Interviewer: The binder covers a patch of exposed strands and a neighbouring helix on the ribonuclease P protein component from a Lentisphaerota bacterium.

The target sequence is: MTGTGAHVPDPQACATTASSPPVRCCLPRSVRLTSRQYREVFDAGRSVAGRYMVIWSKPAEGTAHRVGVVTSKRSLHTAVERNRARRLMREAFRLNHHTLRDGVDLILIARSRIVDAGGRAVADDFLAICRRVGLCRKEPGPC

The starting minibinder, 74 residues long, is: QEDIIELLKFLFEKYGDDPAAFFSAVLQYLKDEKNRDGSEEIKRLYKSFMEMFMKMMSNSSGDFEFDLDDDDDE

Predicted structure:
């Protein structure tokens, strides 16, 4: 009976936060692209290839970020590899989208070399590409 | 002439067996050429490549797997 009270988080960790799980941290309106939006990004956007992925980007109205991830059976032969690649790319976006300008549609396309990459490397690659395209704010966001 | 062939060879060497990177580079090249030159031949080539690419991607058994929101295909 004493064990529960000792580490019960205090709500008064308001200084630290009632922060729920990381899911709510820095998750503004980001949504998945629809089929039509994929086509629009390919048609009106531009691409830059990094070490582990290609990013197609297009400015969009509003403030939201819309994102799609793409894998290829020719590049990644197993469903496990493709699922991992999608997860790595979504996480790279989730952790770094606060550094991006408002209103952008992105398509992240896995390159075959991504099978050899860890999450840090994929996230660094995402950010490096975004800097090259000019999608980042000058100062990184706080998240 | 051979300028296009040399570009395609360069893209193959750069991206090798990476179809996603290669297709993206080809699509980007055709789009830039369409916008720069505007010839009807380049426009048709671009449209044909884009339609083929999107058609292959719309099928669930295509070579590429899009992470779509299940709103609707249009």
């Amino acid at each position: 009976m004493t064990g529960t009270g000792a580490h019960v988080p205090d709500p008064q960790a308001c200084a630290t936060t009632a922060s729920s799980p990381p899911v709510r941290c820095c998750l503004p309106r980001s949504v998945r692209l629809t089929s039509r939006q994929y086509r629009e990004v390919f048609d009106a956007g531009r691409s830059v290839a990094g070490r582990y992925m290609v990013i197609w980007s297009k400015p969009a109205e509003g403030t939201a970020h819309r994102v799609g991830v793409v894998t290829s059976k020719r590049s990644l032969h197993t469903a496990v590899e493709r699922n991992r690649a999608r997860r790595l790319m979504r996480e790279a976006f989730r952790l770094n989208h606060h550094t991006l300008r408002d209103g952008v549609d992105l398509i992240l396309i896995a390159r075959s070399r991504i099978v050899d990459a860890g999450g840090r490397a994929v996230a660094d690659d995402f950010l490096a590409i975004c800097r090259r395209v000019g999608l980042c704010r000058k100062e990184p966001g706080p998240c | 002439q051979e300028d296009i062939i040399e570009l395609l060879k360069f893209l193959f060497e750069k991206y090798g067996d990476d179809p996603a990177a290669f297709f993206s580079a080809v699509l980007q090249y055709l789009k830039d050429e369409k916008n720069r030159d505007g010839s009807e031949e380049i426009k048709r080539l671009y449209k044909s490549f884009m339609e083929m690419f999107m058609k292959m991607m719309s099928n669930s058994s295509g070579d590429f797997e899009f992470d779509l929101d299940d709103d609707d295909d249009e």

What is that surface like?

Designer: It has a hydrophobic centre, including the target's Y38, F42, W56 and V70, bordered by basic residues such as R32, R82, R86, R90 and R111. The binder lays its second and third helices across it and pairs a short strand with the target's V69 to K73. All the structures and effects I describe come from a prediction model, and real binding may differ.

Interviewer: Is L68W a replacement I'd regret ordering, as far as predicted binding goes?

Designer: Not really; predicted binding is unchanged. The binder's L68, in the loop after its strand, rests against the target's Y38. Tryptophan gives that up and only grazes the target's R32, so the extra bulk finds little use. The starting design remains the current lead.

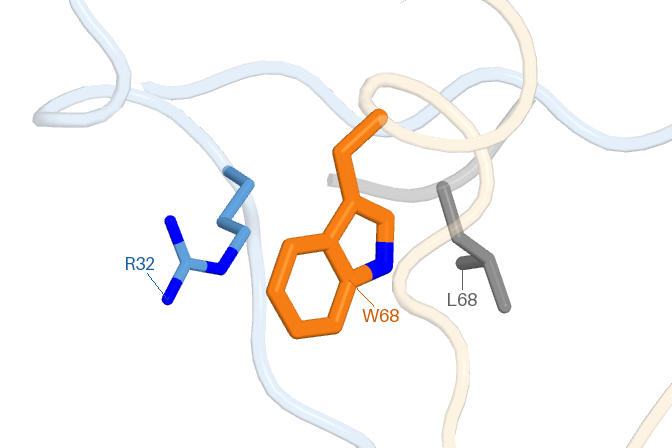
L68W near the target's R32, with the old binder overlaid on the new pose, the old side chain gray, the new one orange and target residues blue. The close-ups each come from a single predicted structure, whose polar contacts are dashed; the description keeps to bonds found in a majority of the models.

Interviewer: Any predicted binding benefit from A21D?

Designer: No benefit, no harm. A21, in the binder's second helix, lies against the target's R111. Aspartate keeps that contact and adds a salt bridge. The binder's D18 already pairs with this arginine, which may be why another acid adds so little. Alanine stays.

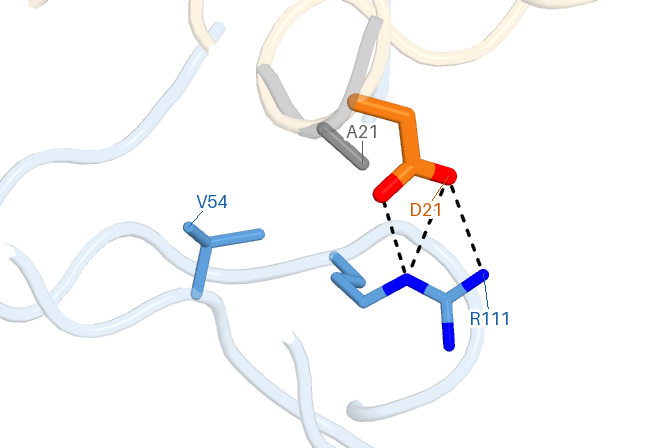
A21D with the target's V54 and R111.

Interviewer: Hypothetically, would L68V make this binder worse or better?

Designer: Neither, in the model. The shorter, branched valine keeps the loop's contact with the target's Y38 and also touches its T34, while the binder's P19 loses the target's S75. The current lead keeps leucine.

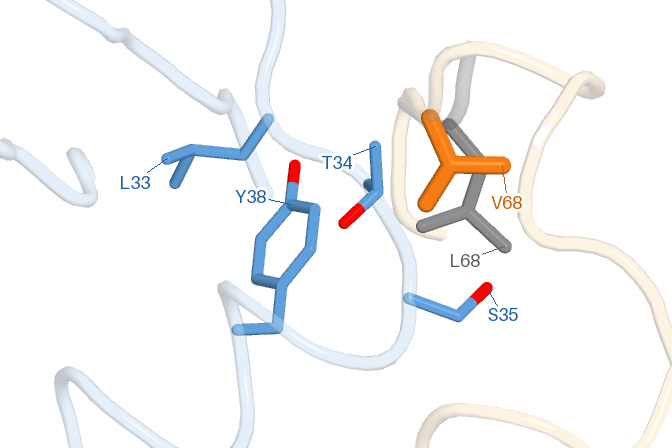
L68V with the target's L33, T34, S35 and Y38.

Interviewer: Does E65Y make it a better binder?

Designer: No, it's predicted to be no different. E65, in the binder's strand, forms salt bridges with the target's R82 and R86. Tyrosine loses both but preserves the backbone hydrogen bonding to the target's T71. I infer that strand pairing matters more here than charge, perhaps because exposed salt bridges compete with water. The replacement is left out.

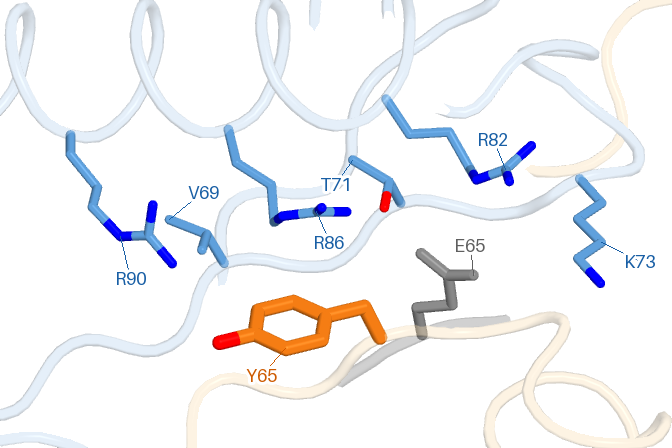
E65Y with the target's V69, T71, K73, R82, R86 and R90.

Interviewer: What would you expect K14E to do to binding strength, if anything?

Designer: Probably nothing. Position 14 is in the binder's first helix, where neither residue makes lasting contact with the target. Reversing the charge might seem useful against so basic a partner, but it has no evident effect from here, and lysine stays.

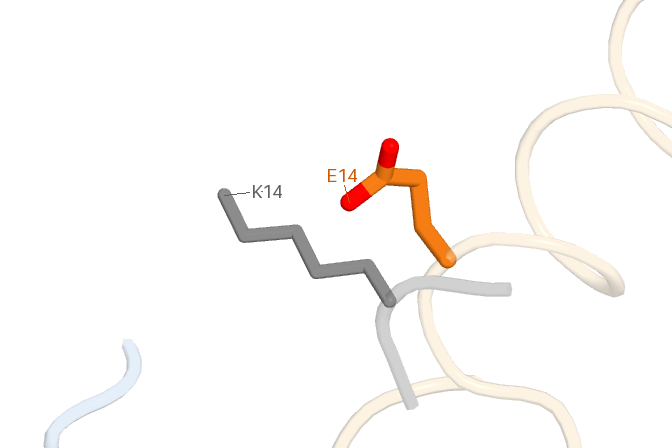
K14E, with no target residue close enough to draw.

Interviewer: In what direction, if any, would F64L move binding?

Designer: Predicted binding stays put. F64, in the binder's strand, leans on the target's V70 and S72, whereas the smaller leucine makes no stable contact. The ring's packing appears dispensable in this design, though the current lead retains it.

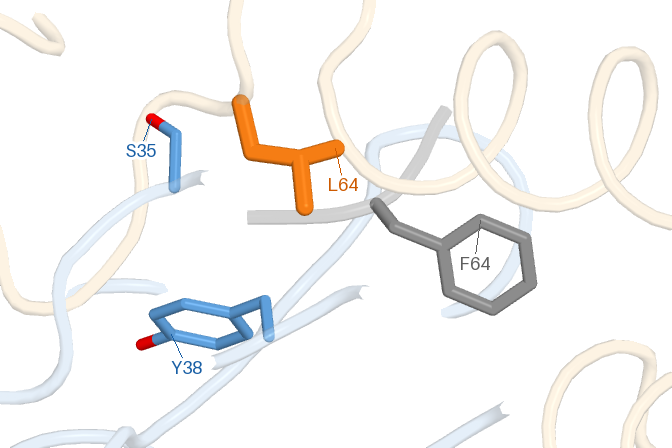
F64L near the target's S35 and Y38, with the old binder overlaid on the new pose.

Interviewer: Would I regret ordering D69Q?

Designer: Not really; the model expects similar binding. The binder's loop residue D69 touches the target's R32 and forms a backbone hydrogen bond with its L33. Glutamine keeps only the R32 contact. Neither that bond nor the negative charge looks essential, and the current lead is unchanged.

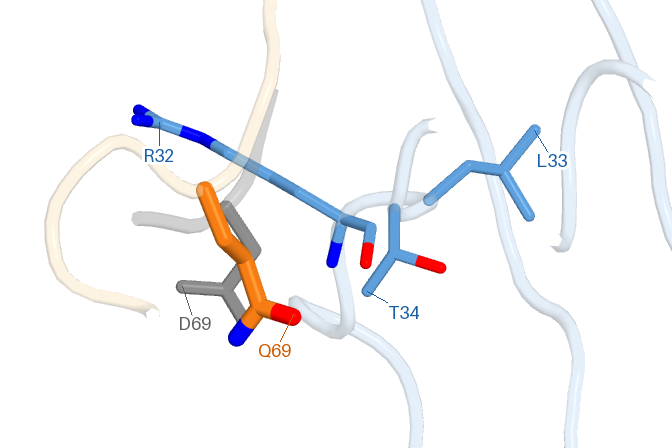
D69Q with the target's R32, L33 and T34.

Interviewer: Is there any binding benefit from I4V?

Designer: None is predicted, and no harm either. This trims a methylene group from the binder's first helix, at a position where neither side chain engages the target. Isoleucine stays.

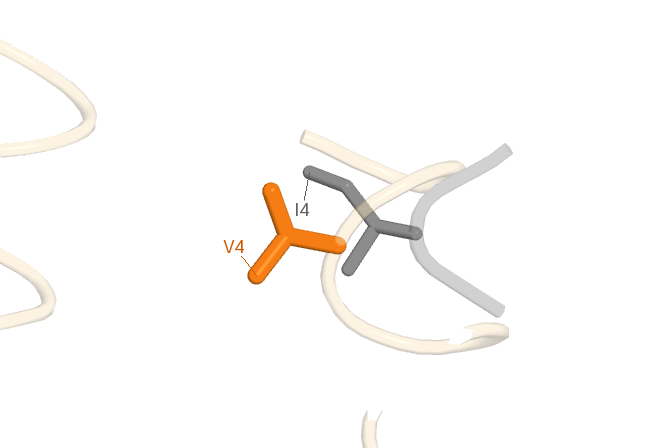
I4V, with the old binder overlaid on the new pose and no target residue close enough to draw.

Interviewer: Suppose we make D69P. Worse or better?

Designer: Neither, by prediction. Proline has no amide hydrogen to donate, and the binder's loop loses its backbone bond to the target's L33. Instead, the ring nestles against the target's R32, L33 and T34. As with glutamine, this position seems tolerant, and the variant is set aside.

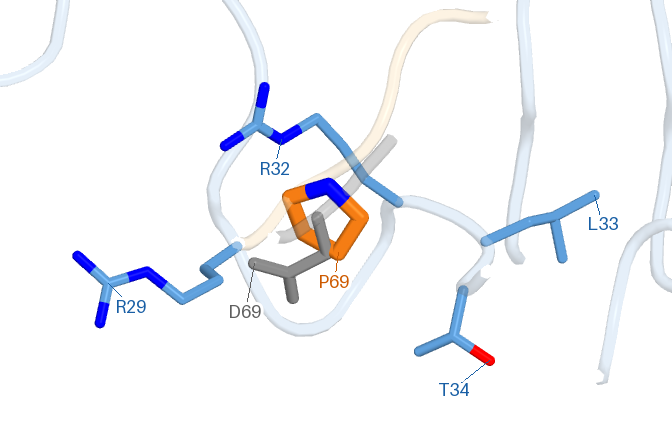
D69P with the target's R29, R32, L33 and T34.

Interviewer: Does K31M give us a better binder?

Designer: No, a worse one in the model. K31, in the binder's second helix, hydrogen bonds to the backbone of the target's F42, D43 and G45. That is the end of a target helix, where free carbonyls suit a positive amino group. Methionine touches the target's G45 and R46 but cannot donate those bonds. Losing this cap probably explains the decline, so lysine stays.

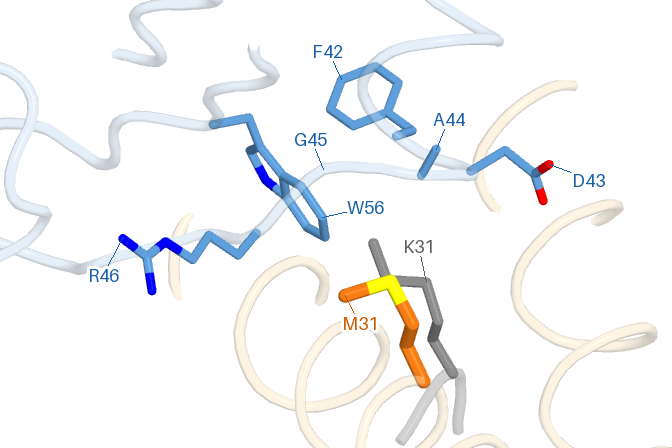
K31M with the target's F42, D43, A44, G45, R46 and W56.

Interviewer: What effect on binding would you expect from E51A?

Designer: Probably none. E51 sits in the binder's third helix and has no persistent target contact in the current lead. Alanine has none either, so the interface has little to lose. Glutamate remains.

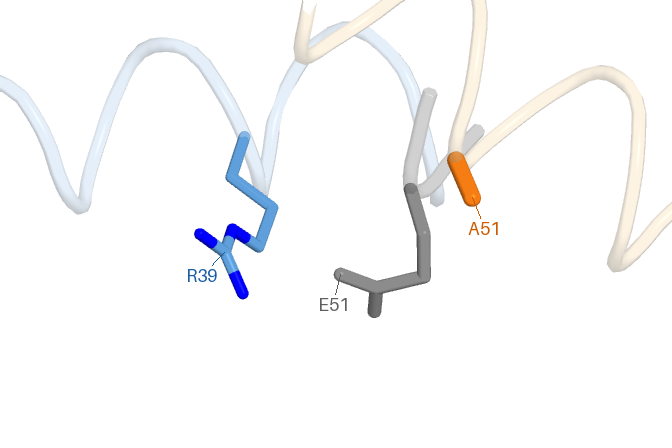
E51A near the target's R39.

Interviewer: Which way, if at all, would F66W move binding?

Designer: Upward, the model predicts. F66, in the binder's strand, sits against the target's Y38, F42 and V70. Tryptophan keeps Y38 and V70 but loses F42. Its broader ring may fit this hydrophobic spot better, although the contacts alone don't explain the gain. This variant becomes the current lead.

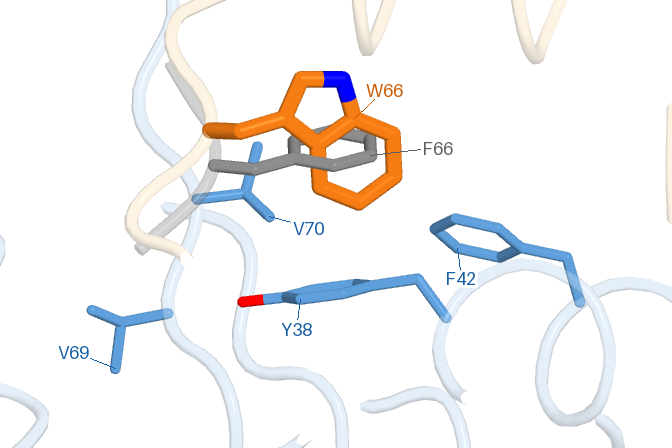
F66W with the target's Y38, F42, V69 and V70.

Interviewer: Is M50A one I'd regret ordering?

Designer: Probably; predicted binding gets worse. M50 reaches from the binder's third helix to the target's F42 and D43, and alanine is too short to follow. The binder's Y46 and K31 also lose contacts with the target's D43. Methionine likely both covers the aromatic ring and supports the neighbouring interactions, so it stays.

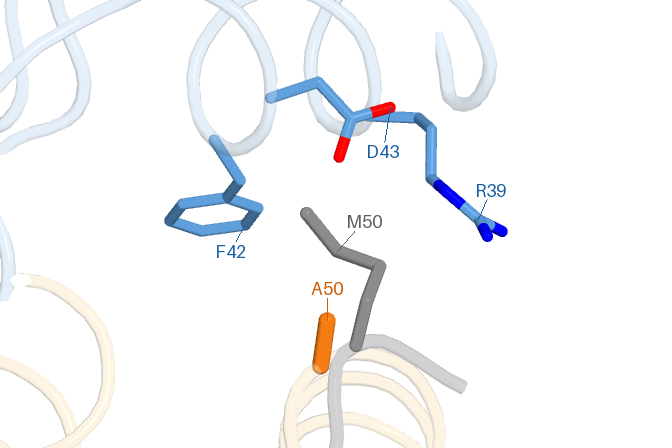
M50A with the target's R39, F42 and D43.

Interviewer: Does D18M bring any binding benefit?

Designer: None. It's a large predicted liability. D18, in the loop just before the binder's second helix, forms a salt bridge with the target's R111. With methionine, the model finds no reliable placement for the binder, so I can't describe new contacts. The charge pair may anchor this end, and aspartate may also stabilise the start of its own helix. The current lead keeps it.

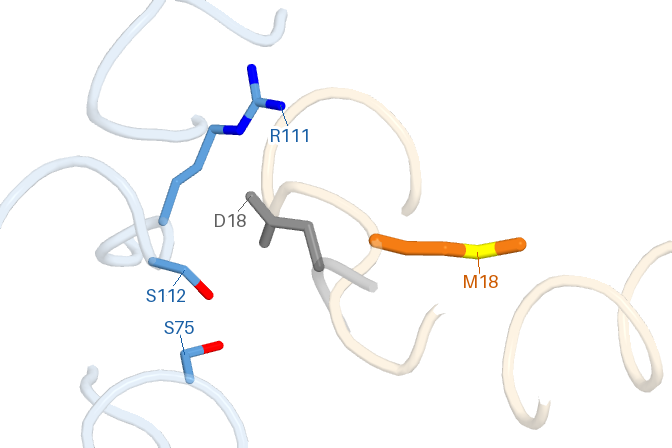
D18M near the target's S75, R111 and S112, with the variant overlaid on the earlier design's pose.

Interviewer: Hypothetically, is the binder worse or better with A21I?

Designer: Better, by prediction. Isoleucine keeps alanine's contact with the target's R111 and extends from the second helix to the target's V54. Elsewhere, the binder's P19, M57 and W66 pick up the target's S72, Y38 and S35, respectively, while its Q28 loses the target's R46. Since aspartate made no difference earlier, I infer that this position favors hydrophobic bulk over added charge. The current lead now carries F66W and A21I.

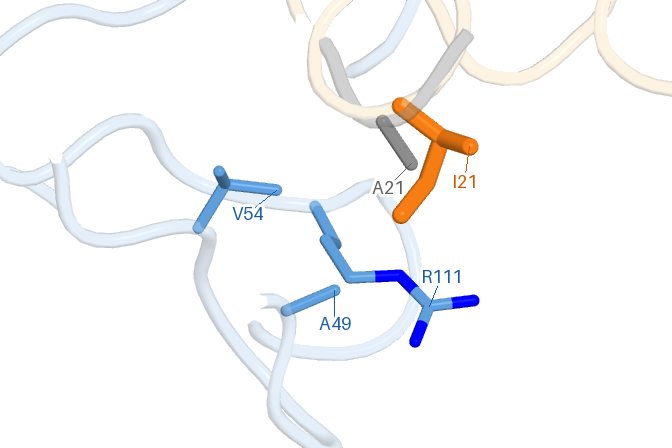
A21I with the target's A49, V54 and R111.

Interviewer: Does E51D make this a better binder?

Designer: No, predicted binding is about the same. In the current lead, the binder's E51 now forms a salt bridge with the target's R39, and the shorter aspartate maintains it. Either acid seems able to reach the flexible arginine, and glutamate stays.

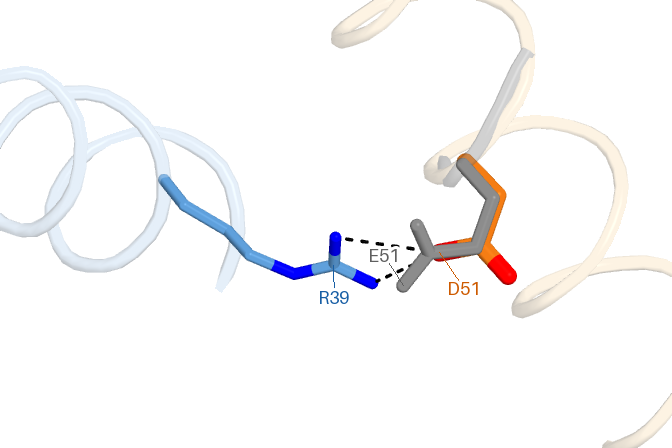
E51D with the target's R39.

Interviewer: What would you expect L68V to do to binding in the current lead?

Designer: Probably strengthen it. Here the binder's L68 touches the target's S35 and Y38, and valine keeps both while adding T34. Next door, the binder's D69 trades a salt bridge with the target's R29 for one with R32. Valine also reached T34 in the starting design, without benefit, so that contact alone is no explanation. Its value seems to depend on F66W, A21I or both, and it joins them in the current lead.

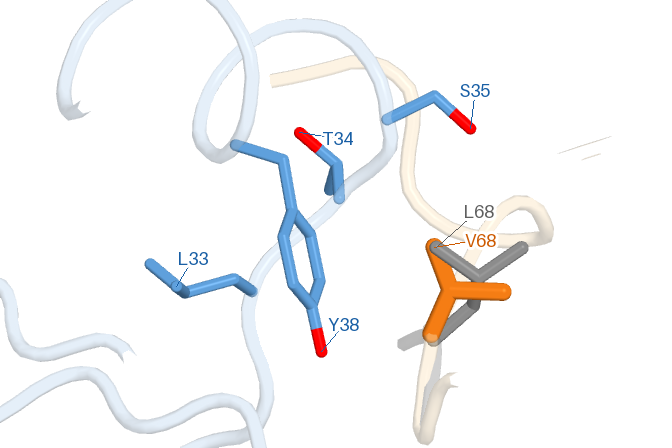
L68V in the current lead, with the target's L33, T34, S35 and Y38.

Interviewer: In what direction, if any, does Q28M take binding?

Designer: None; the prediction stays put. Q28, in the binder's second helix, hydrogen bonds to the backbone of the target's S47 and rests on its W56. Methionine keeps W56 and swaps the bond for packing against the target's R46, apparently an even exchange. The binder's D69 also loses its salt bridge to the target's R32 without evident cost. Glutamine stays.

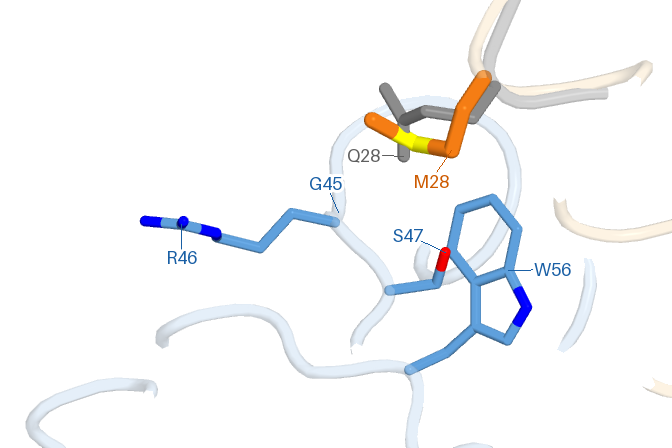
Q28M with the target's G45, R46, S47 and W56.

Interviewer: Which design comes out best overall?

Designer: The one carrying A21I, F66W and L68V. It is predicted to bind far better than the starting design, and its interface is modelled with confidence.

Its sequence is: QEDIIELLKFLFEKYGDDPAIFFSAVLQYLKDEKNRDGSEEIKRLYKSFMEMFMKMMSNSSGDFEWDVDDDDDE

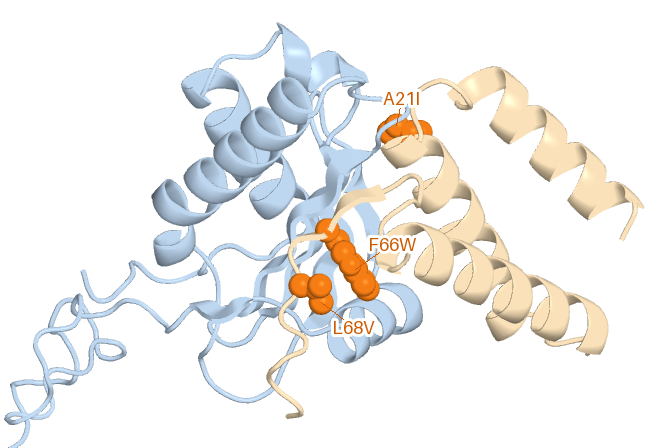
The final complex, with the target pale blue, the binder pale orange and the side chains that differ from the start as orange spheres.

Interviewer: So what does this target want from a binder?

Designer: The predictions favor hydrophobic coverage held between well-placed charges. On the binder, that means an aspartate at 18 for the target's R111, a lysine at 31 for the carbonyls ending the target's helix, and a long hydrophobic side chain at 50 over the target's F42. They also favor isoleucine at 21 reaching the target's V54, tryptophan at 66 against its Y38 and, with those in place, a compact valine at 68.

The binder's strand pairs with the target's V69 to K73 in the final model, and that backbone arrangement looks worth preserving. Binder positions 4, 14, 28, 51, 64, 65 and 69 tolerate the replacements tried. The changes to avoid are swapping the binder's D18 or K31 for a nonpolar residue and cutting its M50 short. Even on this arginine-rich target, an extra salt bridge is no guarantee of stronger predicted binding.